Researcher: The target is acyl carrier protein: MSYVEAIAQVVSERTGYKAEDITADHTFAELGIDSLDTVELMMALEDVLGFEIELDQAVRTVGELDAFLQGMQG

The starting binder is an antibody Fv, numbered sequentially along each chain: VH: EVKLVESGGGLVQPGGSLKLSCAASGITFSDYDMSWVRQTPEKRLEWVAYIFYIGDSTYYPDTVKGRFTISRDNAKNSLYLQMSSLRSEDTAMYYCARHTEDILPADSMDVWGAGTTVTVSS VL: DIQMTQSPSSLSASLGGKVTITCKASQDIRKLLAWYQHKPGKGPRLLIQYASTLQPDIPSRFTGSGSGRDYSFSISNLEPEDIAIYYCLQEFSGYTFGGGTQLEIK

This is the structural model for those sequences.
């Protein structure tokens, strides 16, 4: 199950980017997510997905986050 | 080798102003968020300013908000802290620090300079 | 505002021994906690990220653990170069350092 659309929606609600313009290759920094926004972004994504996300590794891109989330289900 | 070098510290009277600089080398400076952190004479560490890698977002704790301004010049690989309305409690060793690249769930300050001393005394 | 209570403020231990330092947050910080080492004349050095993830080139005798509000940091096989002040840092909401722990080796 891909999470890219859910991630894109959450990012678009916090930035000036439209969800359709967000791709897996984007870094969160390129999308305007600064260091003080990261926790709020993760909390919002948890609300959309309905489960807690405990990252035990650094994630830089939308695609890397998607891959991590898919691995949690598998 | 990544290197951060602070300068501009000194002795200043209460109510005065001072501008600190931090020169970065060995990295693509414009890729990294930056912060200033100070160590008080009591050995407490306090974060005092953050700037996004583009330079369009800044954050400060209430203790310095309105008195300190962080800025950067990516073409010169330099970070600045303009301090005004200085108080005796601003006396500290000031460090510039590089954040890890913007990453979830949070980044950390992974490269630090050796600091520059600011003394606010009448 | 998240407060960090670090204990103890100082400690003394023998070479080859083990010490443990704790930090307690005023609220759940979801393991977004770092540990730093600070020696005179140098900037702080990042040791541990995400409560337990060791930075590259940091020896495995440094360990971190914890969740929620309660976090621990340990150094085993103490060496003379471990004399320093150690700090935790919460990164969940802004940045708040613990009060620091001065380690001496006797």
């Amino acid at each position: 199950m891909s999470y890219v659309e859910a991630i894109a929606q959450v990012v678009s609600e916090r930035t000036g980017y439209k969800a359709e313009d967000i791709t897996a290759d984007h870094t969160f920094a390129e999308l305007g997510i600064d260091s003080l926004d990261t926790v709020e972004l993760m909390m919002a994504l948890e609300d959309v997905l309905g489960f807690e996300i405990e990252l035990d590794q650094a994630v830089r891109t939308v695609g890397e986050l998607d891959a991590f989330l898919q691995g949690m289900q598998g | 080798e990544v290197k951060l070098v602070e300068s501009g510290g000194g002795l200043v009277q209460p109510g005065g102003s001072l501008k600190l600089s931090c020169a970065a080398s060995g990295i693509t400076f414009s890729d990294y968020d930056m912060s200033w952190v100070r160590q008080t004479p009591e050995k407490r560490l306090e974060w005092v300013a953050y700037i996004f890698y583009i330079g369009d977002s800044t954050y400060y704790p209430d203790t310095v908000k309105g008195r300190f301004t962080i800025s950067r010049d990516n073409a010169k690989n330099s970070l600045y802290l303009q301090m005004s309305s200085l108080r005796s409690e601003d006396t500290a060793m000031y460090y510039c620090a590089r954040h890890t690249e913007d990453i979830l769930p949070a980044d950390s300050m992974d490269v630090w300079g050796a600091g520059t001393t600011v003394t606010v005394s009448s | 505002d998240i407060q960090m209570t670090q204990s103890p403020s100082s400690l003394s231990a023998s070479l080859g021994g083990k010490v443990t330092i704790t930090c307690k947050a005023s609220q759940d910080i979801r393991k977004l906690l770092a540990w730093y080492q600070h020696k005179p004349g140098k900037g702080p050095r990042l040791l541990i990220q995400y409560a337990s993830t060791l930075q590259p080139d940091i020896p495995s005798r440094f360990t971190g653990s914890g969740s929620g509000r309660d976090y621990s940091f340990s150094i085993s096989n103490l060496e003379p170069e471990d004399i320093a002040i150690y700090y935790c840092l919460q990164e969940f909401s802004g940045y708040t350092f613990g009060g620091g722990t001065q380690l001496e080796i006797k």

Where does it sit?

Modeller: Across a partly helical, partly looped surface. Heavy CDR-H2 covers target Gly32 to Leu36, and CDR-H3 reaches target Phe28, Thr38, Met42 and Val59. The light chain meets target Val39 and the acidic Glu46, Glu52 and Glu54. All structures and binding outcomes here are predictions, with no experimental measurements behind them.

Researcher: What does heavy aspartate 102 to glycine do in CDR-H3?

Modeller: It is predicted to improve binding and becomes the baseline. The aspartate lay against target Ala29, whereas glycine only grazes Ala58 to Arg60. Heavy Ile103 trades target Ala58 and Val59 packing for Phe28, Ile33 and Thr38, while heavy Glu101 loses its salt bridge to target Arg60. Glycine's flexibility may let the loop settle more snugly.

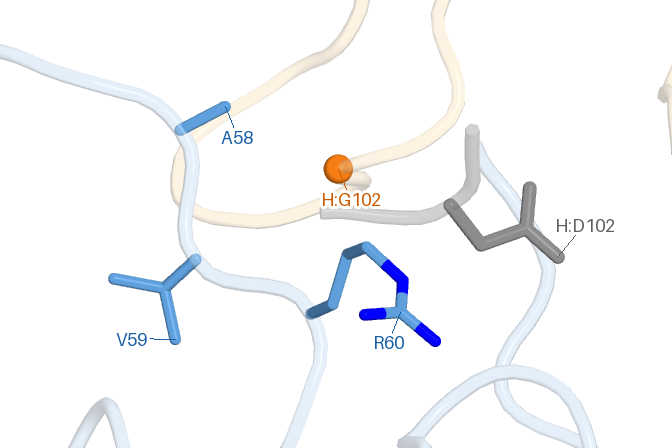
Heavy aspartate 102 to glycine near target Ala58, Val59 and Arg60, with the old side chain gray, the new orange and the target blue. Only one of the repeated predictions is pictured each time, with dashes for its possible hydrogen bonds; a bond that most other predictions lack is treated as absent in the text.

Researcher: And heavy aspartate 107 to tyrosine, in the same loop?

Modeller: That design is far inferior by the score. Aspartate hydrogen-bonds to target Ser35, but tyrosine finds no lasting contact. Heavy Pro105 also loses its backbone bond to target Thr38, suggesting that the bulky ring disturbs the loop.

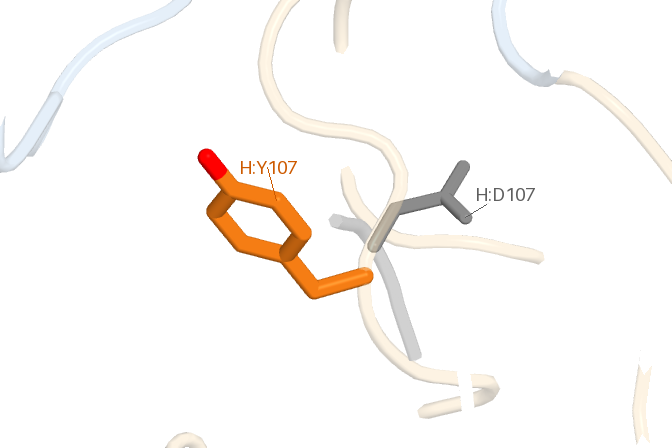
Heavy aspartate 107 to tyrosine, with no target residue near enough to draw.

Researcher: What about light phenylalanine 92 to leucine in CDR-L3?

Modeller: It is predicted to impair binding greatly. Both side chains rest against target Val39, though light Tyr50 loses touch with target Ala58. A flat ring may fit here better than a branched chain, but the contacts hardly explain so large a drop.

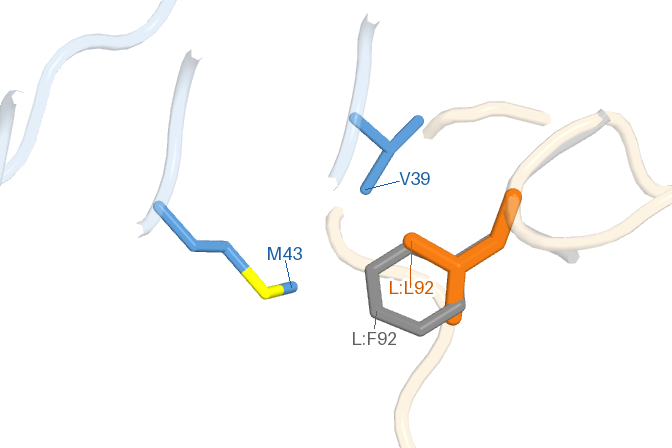
Light phenylalanine 92 to leucine beside target Val39 and Met43.

Researcher: Suppose heavy serine 57 to alanine comes with heavy leucine 104 to glutamine?

Modeller: The pair is far inferior by the score, and the complex cannot be placed reliably. Ser57, in CDR-H2, only skimmed target Asp34. Leu104, in CDR-H3, nestled among target Phe28, Thr38, Leu41, Met42 and Val59. A polar amide in that greasy pocket is the likelier cause, although neither substitution is tested alone.

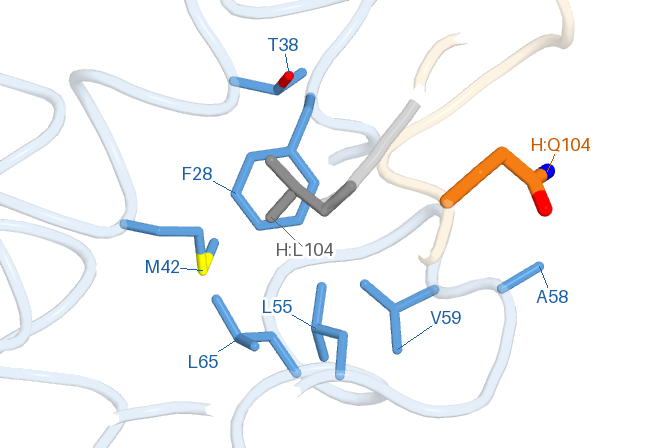
Heavy leucine 104 to glutamine among target Phe28, Thr38, Met42, Leu55, Ala58, Val59 and Leu65.

Researcher: How does heavy isoleucine 103 to leucine fare together with light phenylalanine 92 to tyrosine?

Modeller: This design is superior by the score, so both substitutions enter the baseline. Leu103 keeps the contacts with target Phe28, Ile33 and Thr38 and the backbone bond to Val59, and adds Ser35. Tyr92 keeps a ring against target Val39. Leucine's different branching may suit the site, but the credit cannot be divided.

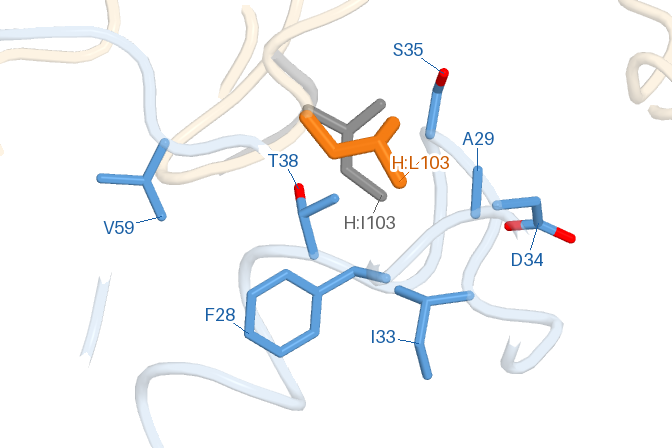
Heavy isoleucine 103 to leucine near target Phe28, Ala29, Ile33 to Ser35, Thr38 and Val59.

Researcher: What happens with heavy histidine 99 to threonine, at the base of CDR-H3?

Modeller: It is predicted to impair binding. Either residue merely brushes target Ser35, but heavy Leu103 shifts from target Phe28 and Ile33 toward Ala58 and Arg60. Heavy Ser57 loses a hydrogen bond to target Asp34, while the Glu101 salt bridge returns. Histidine probably helps hold the loop in position.

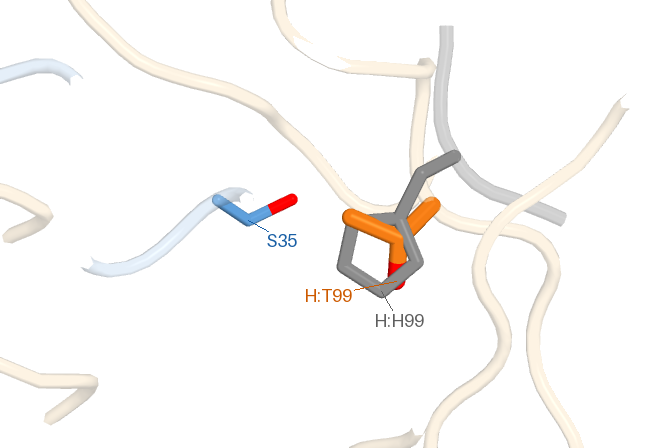
Heavy histidine 99 to threonine beside target Ser35.

Researcher: And light tyrosine 92 to leucine?

Modeller: By the score, it is far inferior. Leucine still reaches target Val39, while heavy Leu103 loses target Thr38. Leucine has now fallen short of both aromatic residues, which suggests that hydrophobicity alone is not enough here.

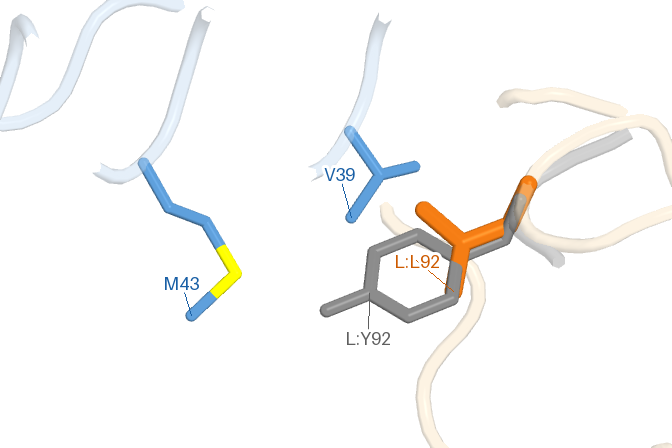
Light tyrosine 92 to leucine beside target Val39 and Met43.

Researcher: What does light glycine 94 to arginine do in CDR-L3?

Modeller: It is predicted to impair binding severely. Arginine, like glycine, makes only glancing contact with target Leu36. Heavy Glu101 regains its salt bridge, but heavy Phe52, Ser57 and Leu103 lose target Ala29, Asp34 and Ile33, respectively. The long side chain may nudge the heavy chain out of place.

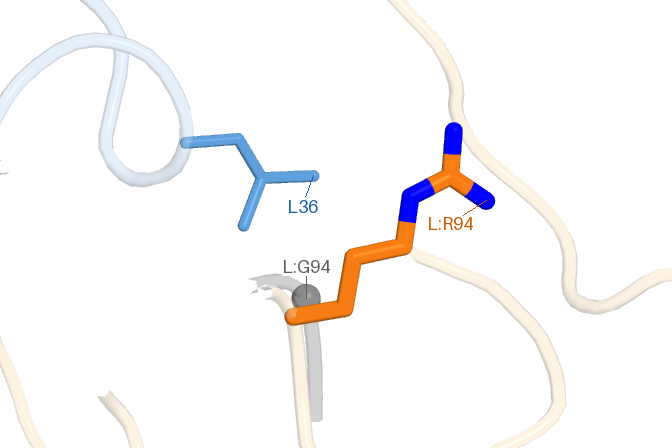
Light glycine 94 to arginine near target Leu36.

Researcher: How about heavy glutamate 101 to aspartate in CDR-H3?

Modeller: Predicted binding is essentially unchanged, and the baseline stays. Glutamate leans against target Arg60, and the shorter aspartate adds a salt bridge to it, while heavy Leu103 loses target Ser35. The changes may cancel, or this charge pair may simply be worth little.

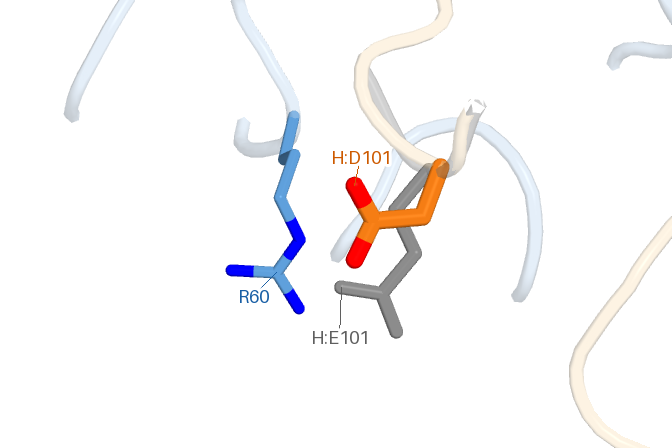
Heavy glutamate 101 to aspartate beside target Arg60.

Researcher: Take heavy tyrosine 59 to valine with heavy aspartate 107 to threonine.

Modeller: Together they are far inferior by the score. In CDR-H2, valine keeps target Leu36 but lacks tyrosine's packing and hydrogen bond with Asp34. Thr107 still bonds to target Ser35, and heavy Asp33 gains a bond to that serine's backbone, but heavy Tyr50 loses its Asp34 contact and a Ser35 bond. A weaker hold on Asp34 is a plausible cause, though either substitution could be responsible.

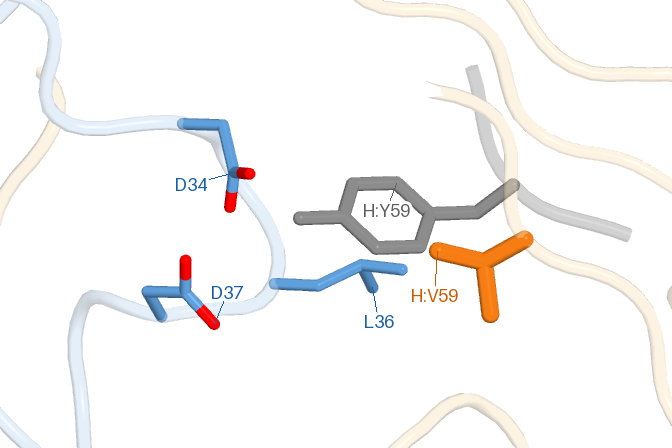
Heavy tyrosine 59 to valine near target Asp34, Leu36 and Asp37.

Researcher: What about heavy leucine 103 to lysine?

Modeller: Lysine is predicted to improve binding, and it joins the baseline. It keeps target Phe28, Thr38 and the Val59 backbone bond, exchanges Ile33 for Ala29, and now hydrogen-bonds to Ser35. Its long carbon stem can apparently do much of leucine's job while the amine adds a polar contact. Positive charge may also suit this acidic target, though Lys103 forms no salt bridge.

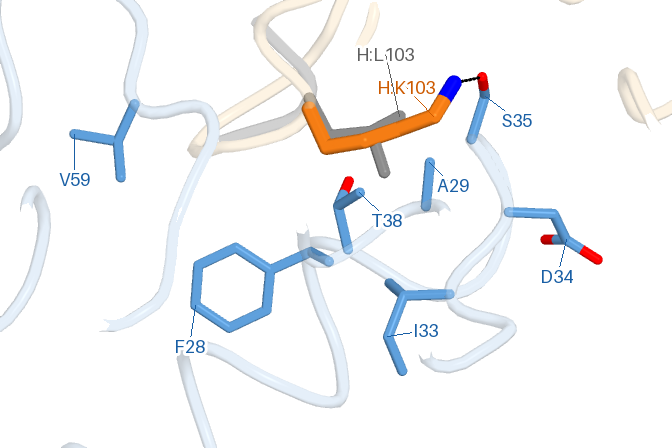
Heavy leucine 103 to lysine near target Phe28, Ala29, Ile33 to Ser35, Thr38 and Val59.

Researcher: And light tyrosine 92 to asparagine?

Modeller: That design is inferior by the score. The small amide scarcely reaches target Val39, and light Arg30 loses its salt bridge to target Glu52. This again points to a preference for a ring, although the contacts do not explain why leucine costs more than asparagine.

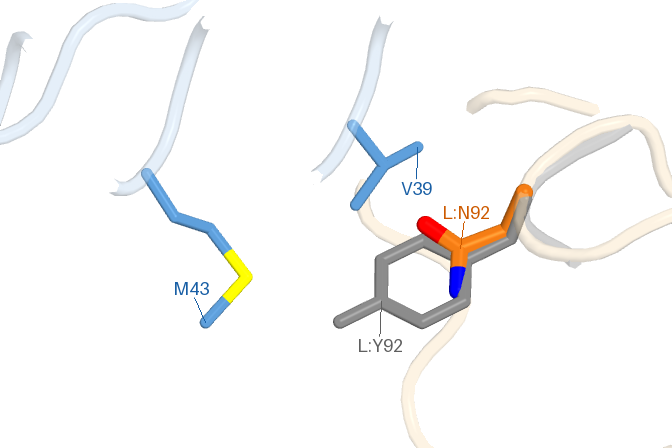
Light tyrosine 92 to asparagine beside target Val39 and Met43.

Researcher: What comes of light tyrosine 50 to arginine in CDR-L2?

Modeller: It is predicted to impair binding sharply. Tyrosine spans target Asp56, Gln57 and Ala58, whereas arginine keeps only Gln57. Light Thr53 loses its bond to the target Asp56 backbone, and heavy Lys103 loses target Thr38. Despite the nearby acids, this loop seems to favor a broad ring over a charge.

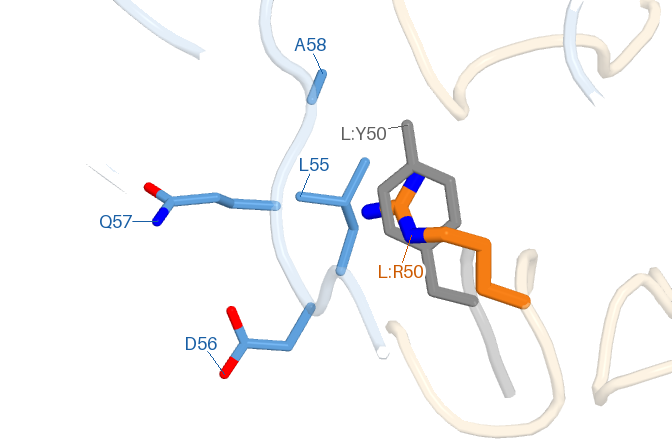
Light tyrosine 50 to arginine along target Leu55 to Ala58.

Researcher: How does heavy proline 105 to asparagine do in CDR-H3?

Modeller: It is far inferior by the score, with no dependable placement on the target. Proline lay against target Leu55, and its backbone bonded to Thr38. Its rigid ring probably shapes the loop tip that presents heavy Leu104.

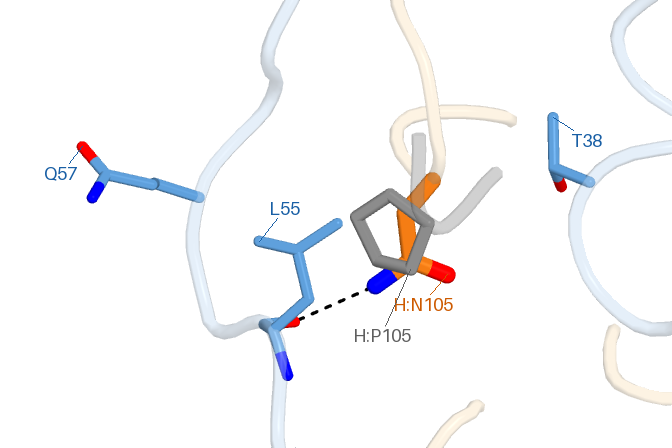
Heavy proline 105 to asparagine near target Thr38, Leu55 and Gln57.

Researcher: And heavy phenylalanine 52 to serine in CDR-H2?

Modeller: The substitution is predicted to impair binding greatly. Phenylalanine covers target Ala29, Gly32, Ile33 and Asp34, while serine holds none of them steadily. Heavy Lys103 also loses target Thr38. Serine is presumably too small to cover this stretch.

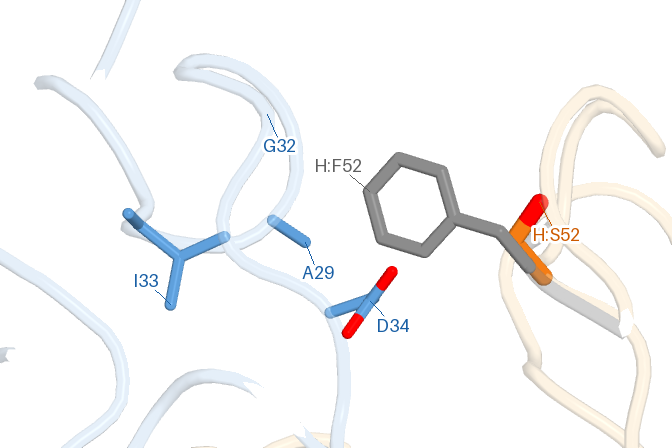
Heavy phenylalanine 52 to serine near target Ala29 and Gly32 to Asp34.

Researcher: What about heavy aspartate 107 to glutamine?

Modeller: It is inferior by the score. Glutamine touches target Ser35 without hydrogen-bonding to it, and heavy Asp33 and Tyr50 each lose a bond to that serine too. Heavy Lys103 gains target Ile33 and Leu104 gains Leu65, apparently without compensating. The short carboxylate seems to help organize the bonds around Ser35.

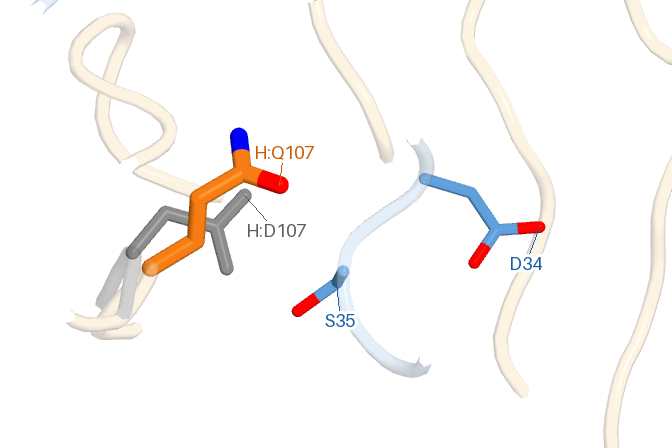
Heavy aspartate 107 to glutamine beside target Asp34 and Ser35.

Researcher: Which design is best overall?

Modeller: The one with heavy Gly102, heavy Lys103 and light Tyr92. It is far superior to the start by the score, with a confidently predicted interface: VH: EVKLVESGGGLVQPGGSLKLSCAASGITFSDYDMSWVRQTPEKRLEWVAYIFYIGDSTYYPDTVKGRFTISRDNAKNSLYLQMSSLRSEDTAMYYCARHTEGKLPADSMDVWGAGTTVTVSS VL: DIQMTQSPSSLSASLGGKVTITCKASQDIRKLLAWYQHKPGKGPRLLIQYASTLQPDIPSRFTGSGSGRDYSFSISNLEPEDIAIYYCLQEYSGYTFGGGTQLEIK

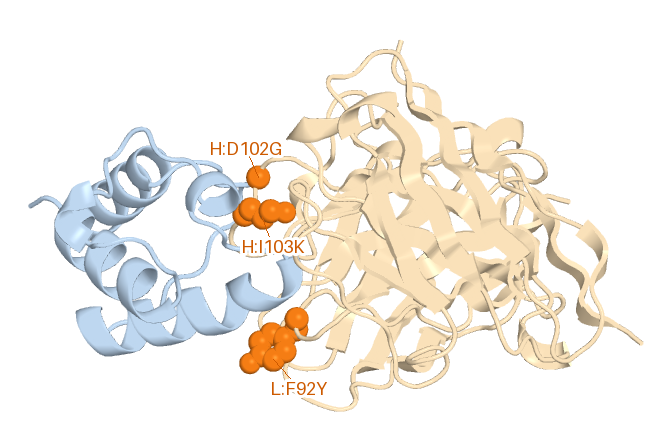
The final complex, with the target pale blue, the binder pale orange and the side chains that differ from the start as orange spheres.

Researcher: So what does this target want from a binder?

Modeller: The predictions favor a CDR-H3 with flexible Gly102, rigid Pro105 and hydrophobic Leu104 in the pocket by target Phe28 and Met42, with backbone bonds to target Val59. At heavy 103, they favor lysine's long stem and polar tip. Target Ser35 draws hydrogen bonds from heavy Asp33, Tyr50, Lys103 and Asp107.

Around that core, they favor aromatic rings: heavy Phe52 and probably Tyr59 near target Asp34, light Tyr50 along target Asp56 to Ala58, and light 92 against target Val39. Light Arg30 and Lys31 pair with target glutamates, though neither is varied.

Avoid replacing those rings, enlarging heavy Asp107 or light Gly94, shrinking heavy His99, or making the loop tip at heavy 104 and 105 polar. A salt bridge to target Arg60 brings no evident predicted gain.